Researcher: The nanobody covers several strands, an acidic loop and the C-terminal tail of its target, a DUF2185 domain-containing protein from Planctomycetota. Numbering runs sequentially along each chain, not by an antibody scheme.

Target: MPPPETGEDWPFEDPRNVATISLRRIVFSGRPVLYVEHDDEDGTWVMLDDEPMTEKDACVVALEEMVVRDPTLIELADLPCGWEARRDFVGGPWRRAKCAM

Starting nanobody, our first reference: QVQLQESGGGLVQAGDSLRLSCAASGRTFILRVMGWFRQAPGKEREFVAGIRRRSTSTHYADFVKGRFTISRDNVKNTVYLQMNSLKPEDTAVYYCAARIYSSRDWSAESFHYWGQGTQVTVSS

The two are predicted to dock like this:
Amino acid sequence: MPPPETGEDWPFEDPRNVATISLRRIVFSGRPVLYVEHDDEDGTWVMLDDEPMTEKDACVVALEEMVVRDPTLIELADLPCGWEARRDFVGGPWRRAKCAM
Amino acid sequence: QVQLQESGGGLVQAGDSLRLSCAASGRTFILRVMGWFRQAPGKEREFVAGIRRRSTSTHYADFVKGRFTISRDNVKNTVYLQMNSLKPEDTAVYYCAARIYSSRDWSAESFHYWGQGTQVTVSS
Repeated sequence: MPPPETGEDWPFEDPRNVATISLRRIVFSGRPVLYVEHDDEDGTWVMLDDEPMTEKDACVVALEEMVVRDPTLIELADLPCGWEARRDFVGGPWRRAKCAM
Repeated sequence: QVQLQESGGGLVQAGDSLRLSCAASGRTFILRVMGWFRQAPGKEREFVAGIRRRSTSTHYADFVKGRFTISRDNVKNTVYLQMNSLKPEDTAVYYCAARIYSSRDWSAESFHYWGQGTQVTVSS
């Protein structure tokens, strides 16, 4: 799936630069995004893989930076606030659910 | 990056109340869930209560049975555990914990920021 080009339609309701909390190994070392949540309190995104993490692993980037790295994340542009999604591999189907309350 | 500091533990008698505090500092805006665990000697760390960082959504372990209440103060970046009707079996080290995602997994393994713990001892 090709990444969106600069100036193309942005399918998320959130701005391109909304905060996304992810992992250094995803952003800098190419690990896959396998878990996503869209926070209901402030609209931030969380994007993780399936491995244990430590306190040193977290980082913050713009949502657009994640989409450039993995264009399949566009499939979640309609994920409502307060929802999460999981998949087994990049390109696989997303399974959506409401986040724990 | 994120530090958690507990306070408020001590020695009390059965039936007494205590209020524990957990102050968060550093990059606190990334935290989605904060909570309390406890660990008695020779036992595994067990979940007590959790709260979403910016909302009032709360979750309690079954053994709490309405005796404990978790709350927060957004100005102080502090989460509280009000413990009422304390019993000797509540004796433990109480740990504050936090994580960056909201999932329904309340196991200790799902939390990645931890305080140093505060001792609560309940005598009969």

Modeller: All the structures and effects here come from computed models of the interface, not from measurement.

Researcher: What do R52→L in CDR2 and Y101→F and Y113→H in CDR3 do? R52 forms salt bridges with target D39, D40 and E41, Y101 rests on target L48, and Y113 hydrogen-bonds to the backbone of target E55.

Modeller: This mutant is a far poorer predicted binder, with no reliable placement on the target. Losing the positive charge beside the acidic loop is a plausible cause, though the changes can't be separated.

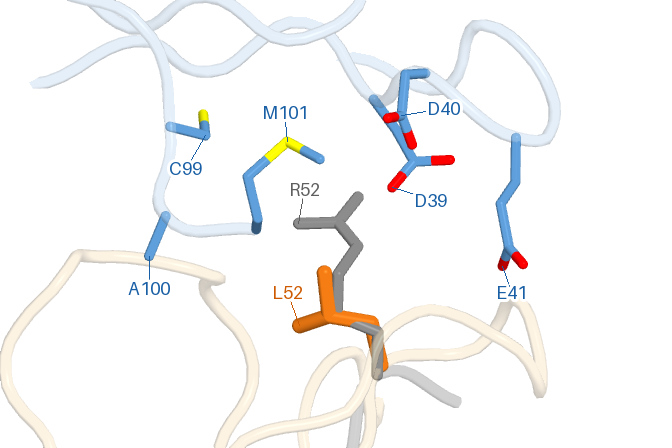
R52→L near target D39, D40 and E41, with the old side chain gray, the new one orange and target residues blue. Throughout, dashed lines are the polar contacts of just the one model drawn; some don't hold up in repeat predictions, and the text doesn't count them.

Researcher: And S103→R, R104→L and Y113→R, all in CDR3? S103 only grazes the target, R104 lies against its A100, and Y113 against its E55.

Modeller: Together they are predicted to be harmless but no help, so the reference stays. R113 gains a salt bridge to target E55 and L104 reaches target M101, while R103 sits near the like-charged target R86. Gains and costs may cancel.

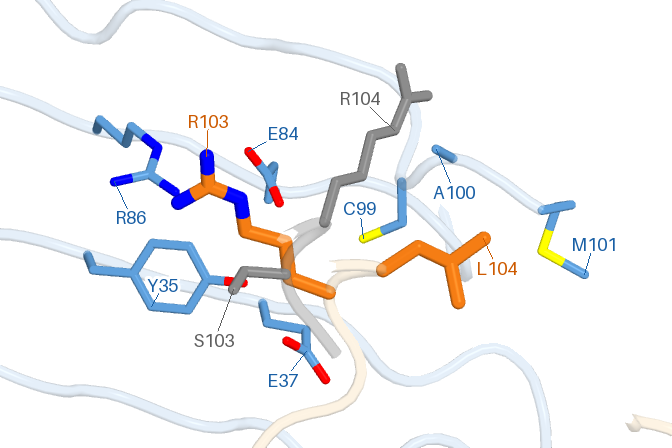
S103→R and R104→L near target E37, R86, A100 and M101.

Researcher: What about S110→A, at a CDR3 position with no steady target contact?

Modeller: Predicted binding is essentially unchanged, and the change is not kept. Alanine makes no steady contact either, so the hydroxyl seems dispensable.

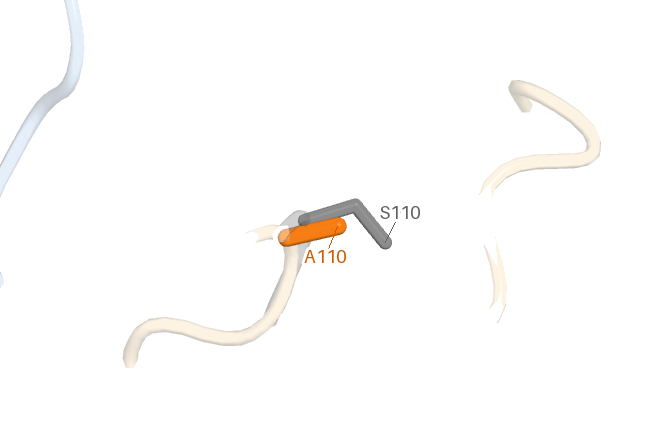
S110→A, with no target residue close enough to draw.

Researcher: I100 in CDR3 nestles against target I21 and M53. How does I100→W fare?

Modeller: It is expected to reduce affinity sharply, and no convincing complex forms. Tryptophan is probably too bulky for this hydrophobic patch.

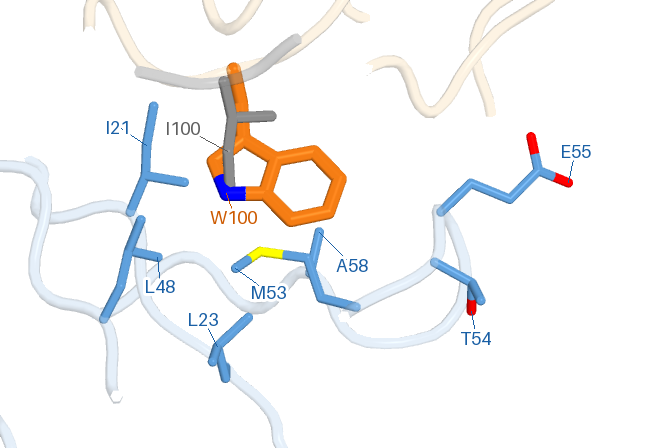
I100→W among target I21, L23, L48 and M53.

Researcher: Suppose I100→F goes there, with R52→A at the acidic loop and S57→V, where CDR2 touches target M101?

Modeller: The modelled interaction gets weaker. F100 adds contacts with target L23, L48 and A58, and both A52 and V57 meet target M101. The extra packing may not repay the lost salt bridges of R52.

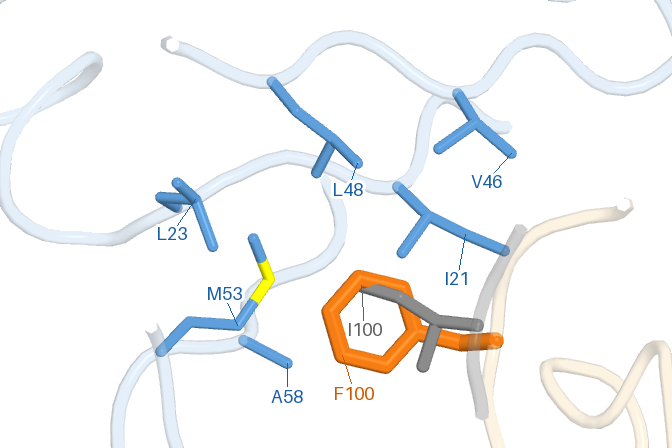
I100→F among target I21, L23, L48, M53 and A58.

Researcher: What of R53→K, Y101→F and S103→L? R53 in CDR2 brushes target E41, Y101 leans on target L48, and S103 skims target Y35 and E37.

Modeller: They are predicted to be very harmful. The model finds no dependable pose, so there are no contacts to explain why.

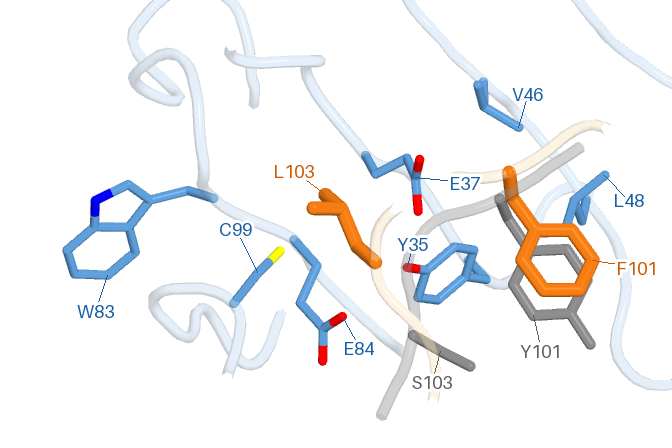
S103→L and Y101→F near target Y35, E37 and L48.

Researcher: How about R52→S and R53→G, beside the target's acidic loop, with Y113→E, which replaces the tyrosine on target E55?

Modeller: Predicted binding diminishes greatly, and the pose is uncertain. Removing arginines and adding a carboxylate probably makes a poor match for this acidic surface.

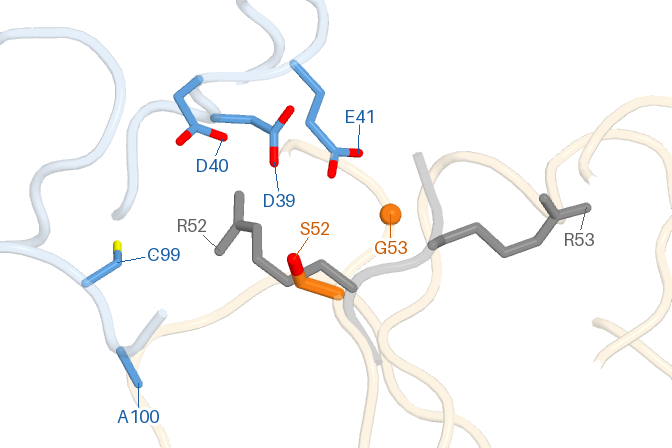
R52→S and R53→G laid onto the reference's pose, near target D39, D40 and E41.

Researcher: In CDR1, R27 hydrogen-bonds to the backbone of target A58, and F29 covers target V60. What do R27→K and F29→L do, with I100→R at the patch around target I21?

Modeller: The result is a much poorer predicted binder that lacks a settled pose. A charge amid hydrophobic side chains could be costly, but the CDR1 changes may contribute.

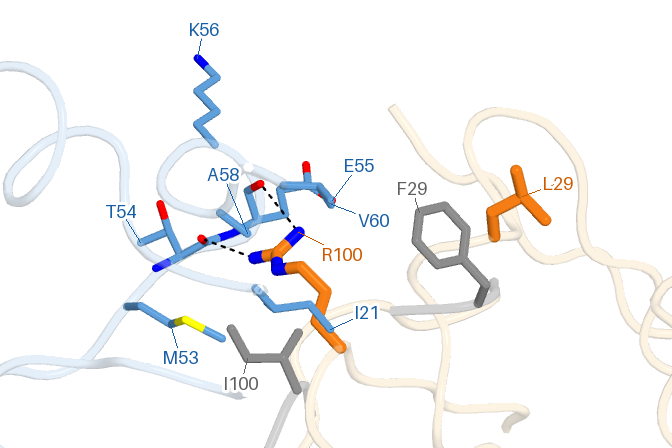
I100→R and F29→L near target I21, M53 and V60.

Researcher: And R54→G, Y101→W and S103→L? R54 in CDR2 packs against target E41 and bonds to it through its own backbone. Y101 contacts target L48, while S103 scarcely meets the target.

Modeller: The modelled interaction gets far weaker. W101 extends to target M53 and L103 meets target Y35, but G54 all but loses E41. Glycine may leave CDR2 too flexible to hold that contact.

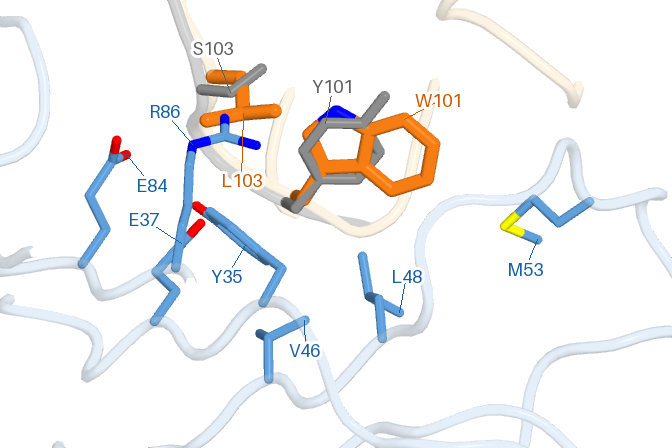
Y101→W and S103→L near target Y35, L48 and M53.

Researcher: S102 in CDR3 hydrogen-bonds to target E37 through both backbone and side chain. What happens with S102→T, plus R53→E near target E41 and Y113→H on target E55?

Modeller: This set is expected to reduce affinity. T102 keeps its bonds and H113 still hydrogen-bonds to E55, so the contacts explain little. E53 may be repelled by the acidic loop.

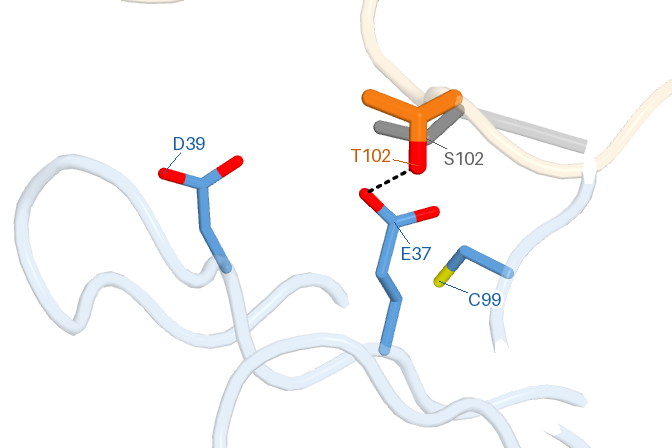
S102→T beside target E37 and D39.

Researcher: What does H112→A do? That CDR3 histidine lies against target M53 and T54.

Modeller: It is predicted to boost binding, and this mutant becomes the reference. Alanine touches the same residues, so the contacts give no clear reason. A small side chain may simply fit this loop more easily.

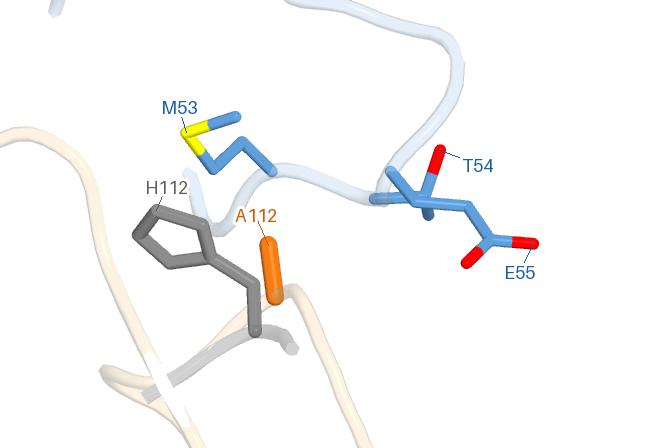
H112→A beside target M53, T54 and E55.

Researcher: How do S57→R, I100→L and Y101→S compare with that? S57 now bonds to the backbone of target M101, I100 touches target I21 and M53, and Y101 sits on target Y35 and L48.

Modeller: The modelled interaction gets stronger, and all three pass into the reference. R57 adds a salt bridge to target D40, L100 also reaches target A58, and S101 keeps Y35 while giving up L48. Better charge pairing and a less crowded CDR3 could both contribute.

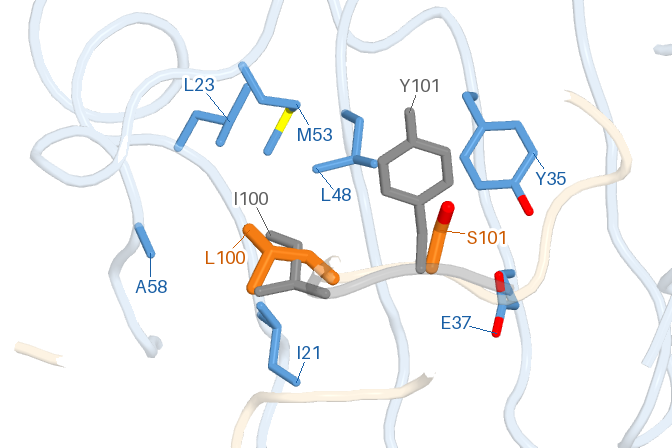
I100→L and Y101→S near target I21, Y35, L48, M53 and A58.

Researcher: What about R52→Y, S102→T and Y113→W? R52 now links the target's acidic loop and M101, S102 holds target E37, and Y113 holds target E55.

Modeller: They are predicted to be severely harmful, leaving no trustworthy pose. Tyrosine cannot replace the salt bridges of R52, which is a likely factor.

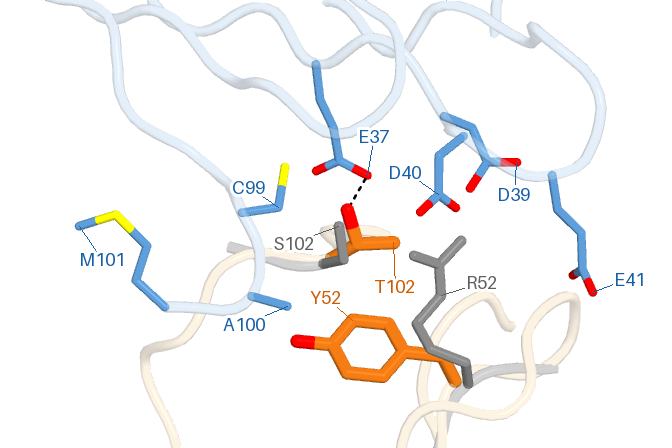
S102→T and R52→Y near target E37, D39, D40 and E41.

Researcher: And R54→K, S101→Y and R104→A? In this reference, R54 pairs with target D42, S101 touches target Y35, and R104 engages target E84 and the backbone of K98.

Modeller: A large drop in affinity is expected. Y101 regains target L48, but both salt bridges go, as does the backbone bond from binder E109 to target M53. The restored ring may displace CDR3, though its effect is not isolated.

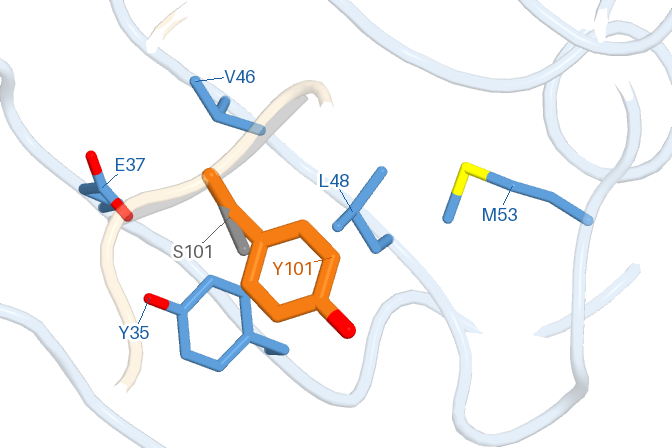
S101→Y near target Y35, V46 and L48.

Researcher: F111 in CDR3 makes only glancing contact with target M53. What does F111→L do?

Modeller: It gives a poorer predicted binder. Leucine is just as marginal at the interface, yet binder R104 loses its salt bridge to target E84. The ring may support the shape of CDR3.

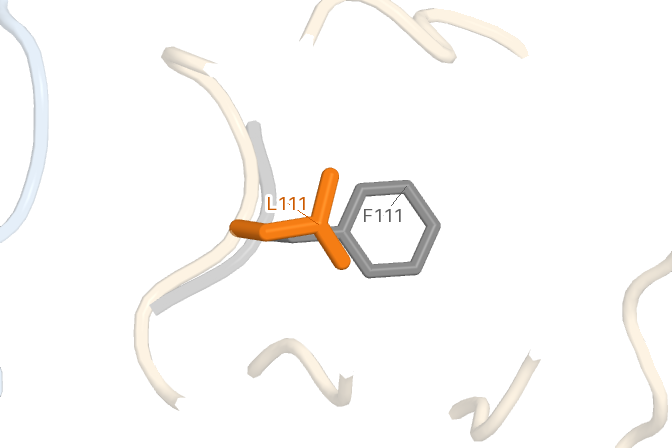
F111→L, with no target residue near enough to draw.

Researcher: What of G50→I, S110→T and Y113→W? G50 in CDR2 grazes target M101, S110 grazes target M53, and Y113 bonds to the backbone of target E55.

Modeller: They are predicted to diminish binding. W113 reaches target A58 but loses the hydrogen bond. I50 presses on target M101 while binder V33 and W106 lose it, suggesting that the tail is nudged aside.

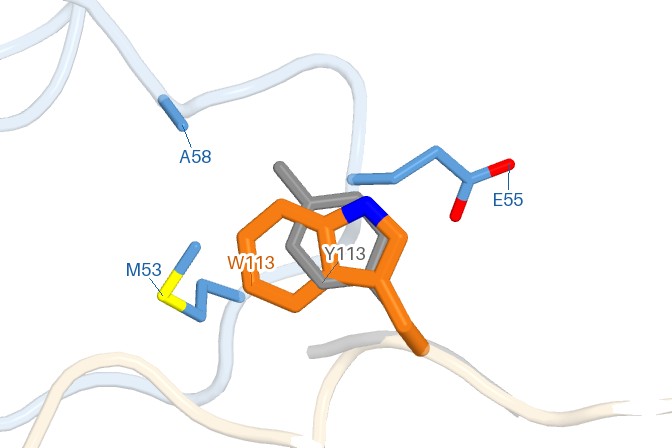
Y113→W near target M53, E55 and A58.

Researcher: How about I30→Q in CDR1, on target I21, together with R104→K at target E84 and Y113→V at target E55?

Modeller: The modelled interaction weakens greatly. Q30 still meets I21, but a polar amide probably suits it less. K104 lacks the salt bridge, V113 lacks the hydrogen bond, and binder E109 lets go of target P52 and M53.

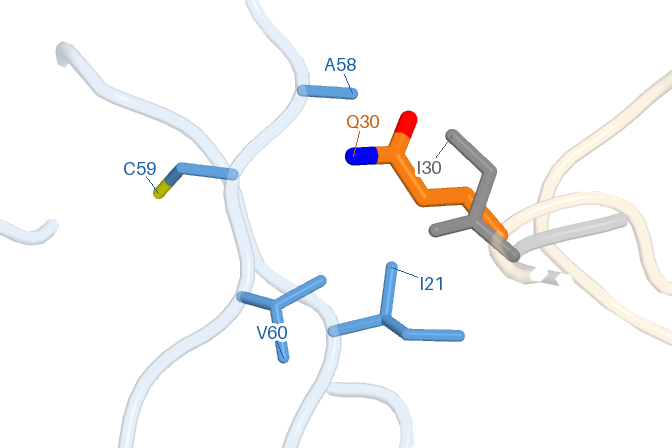
I30→Q near target I21, A58 and V60.

Researcher: And M34→I, R54→L and W106→Y? M34 in CDR1 has no steady target contact, R54 engages target E41 and D42, and W106 in CDR3 rests on target M101.

Modeller: This combination is expected to enhance affinity and becomes the reference. L54 keeps the backbone bond and packing at E41, Y106 stays on M101, and binder H59 joins it there. I34 makes no steady contact. Since the salt bridges from positions 54 and 104 vanish, the contacts don't readily explain the gain.

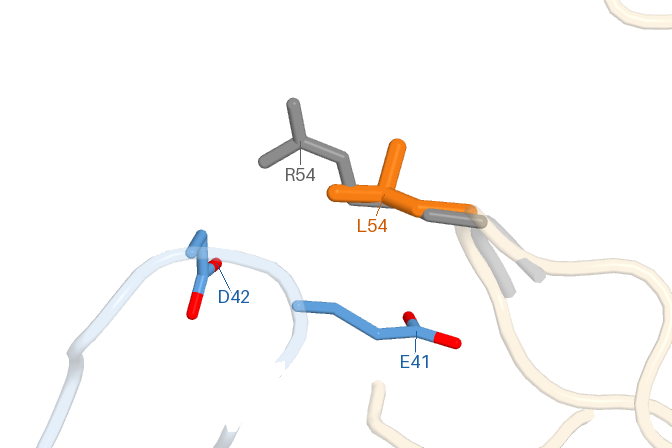
R54→L beside target E41 and D42.

Researcher: Which design is best overall?

Modeller: That last mutant, a far better predicted binder than the start, with a confidently modelled interface. It carries M34→I, R54→L, S57→R, I100→L, Y101→S, W106→Y and H112→A.

Final nanobody: QVQLQESGGGLVQAGDSLRLSCAASGRTFILRVIGWFRQAPGKEREFVAGIRRLSTRTHYADFVKGRFTISRDNVKNTVYLQMNSLKPEDTAVYYCAARLSSSRDYSAESFAYWGQGTQVTVSS

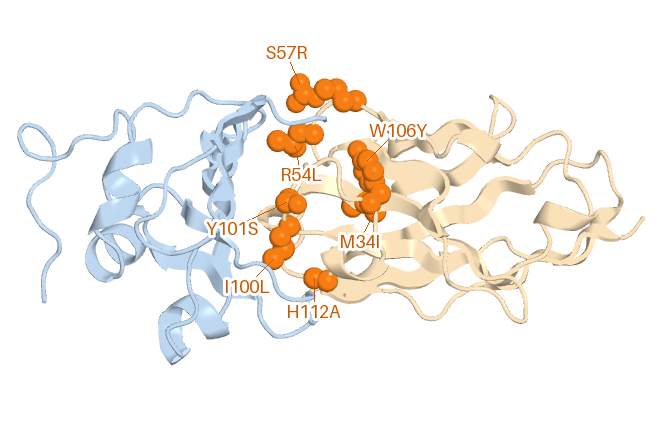
The final complex, with the target pale blue, the binder pale orange and the side chains that differ from the start as orange spheres.

Researcher: What does this target want from a binder?

Modeller: The predictions favor arginines at binder positions 32, 52, 53 and 57, facing the acidic stretch from target D39 to D42. Every mutant that replaces R52 fares worse, though each has other changes too. Position 54 can do without a charge, with leucine holding target E41.

They also favor hydrophobic F29 and I30 over target V60 and I21, and a medium-sized aliphatic residue at 100 against target I21, M53 and A58. Small side chains suit 101 and 112. S102 bonds to target E37, Y113 bonds to the backbone of target E55, and V33, H59 and Y106 gather around target M101.

The clearest things to avoid, each tested alone, are tryptophan at 100 and leucine in place of F111. More tentatively, avoid acidic residues facing the target's carboxylates, and extra bulk at 50, 101 or 103.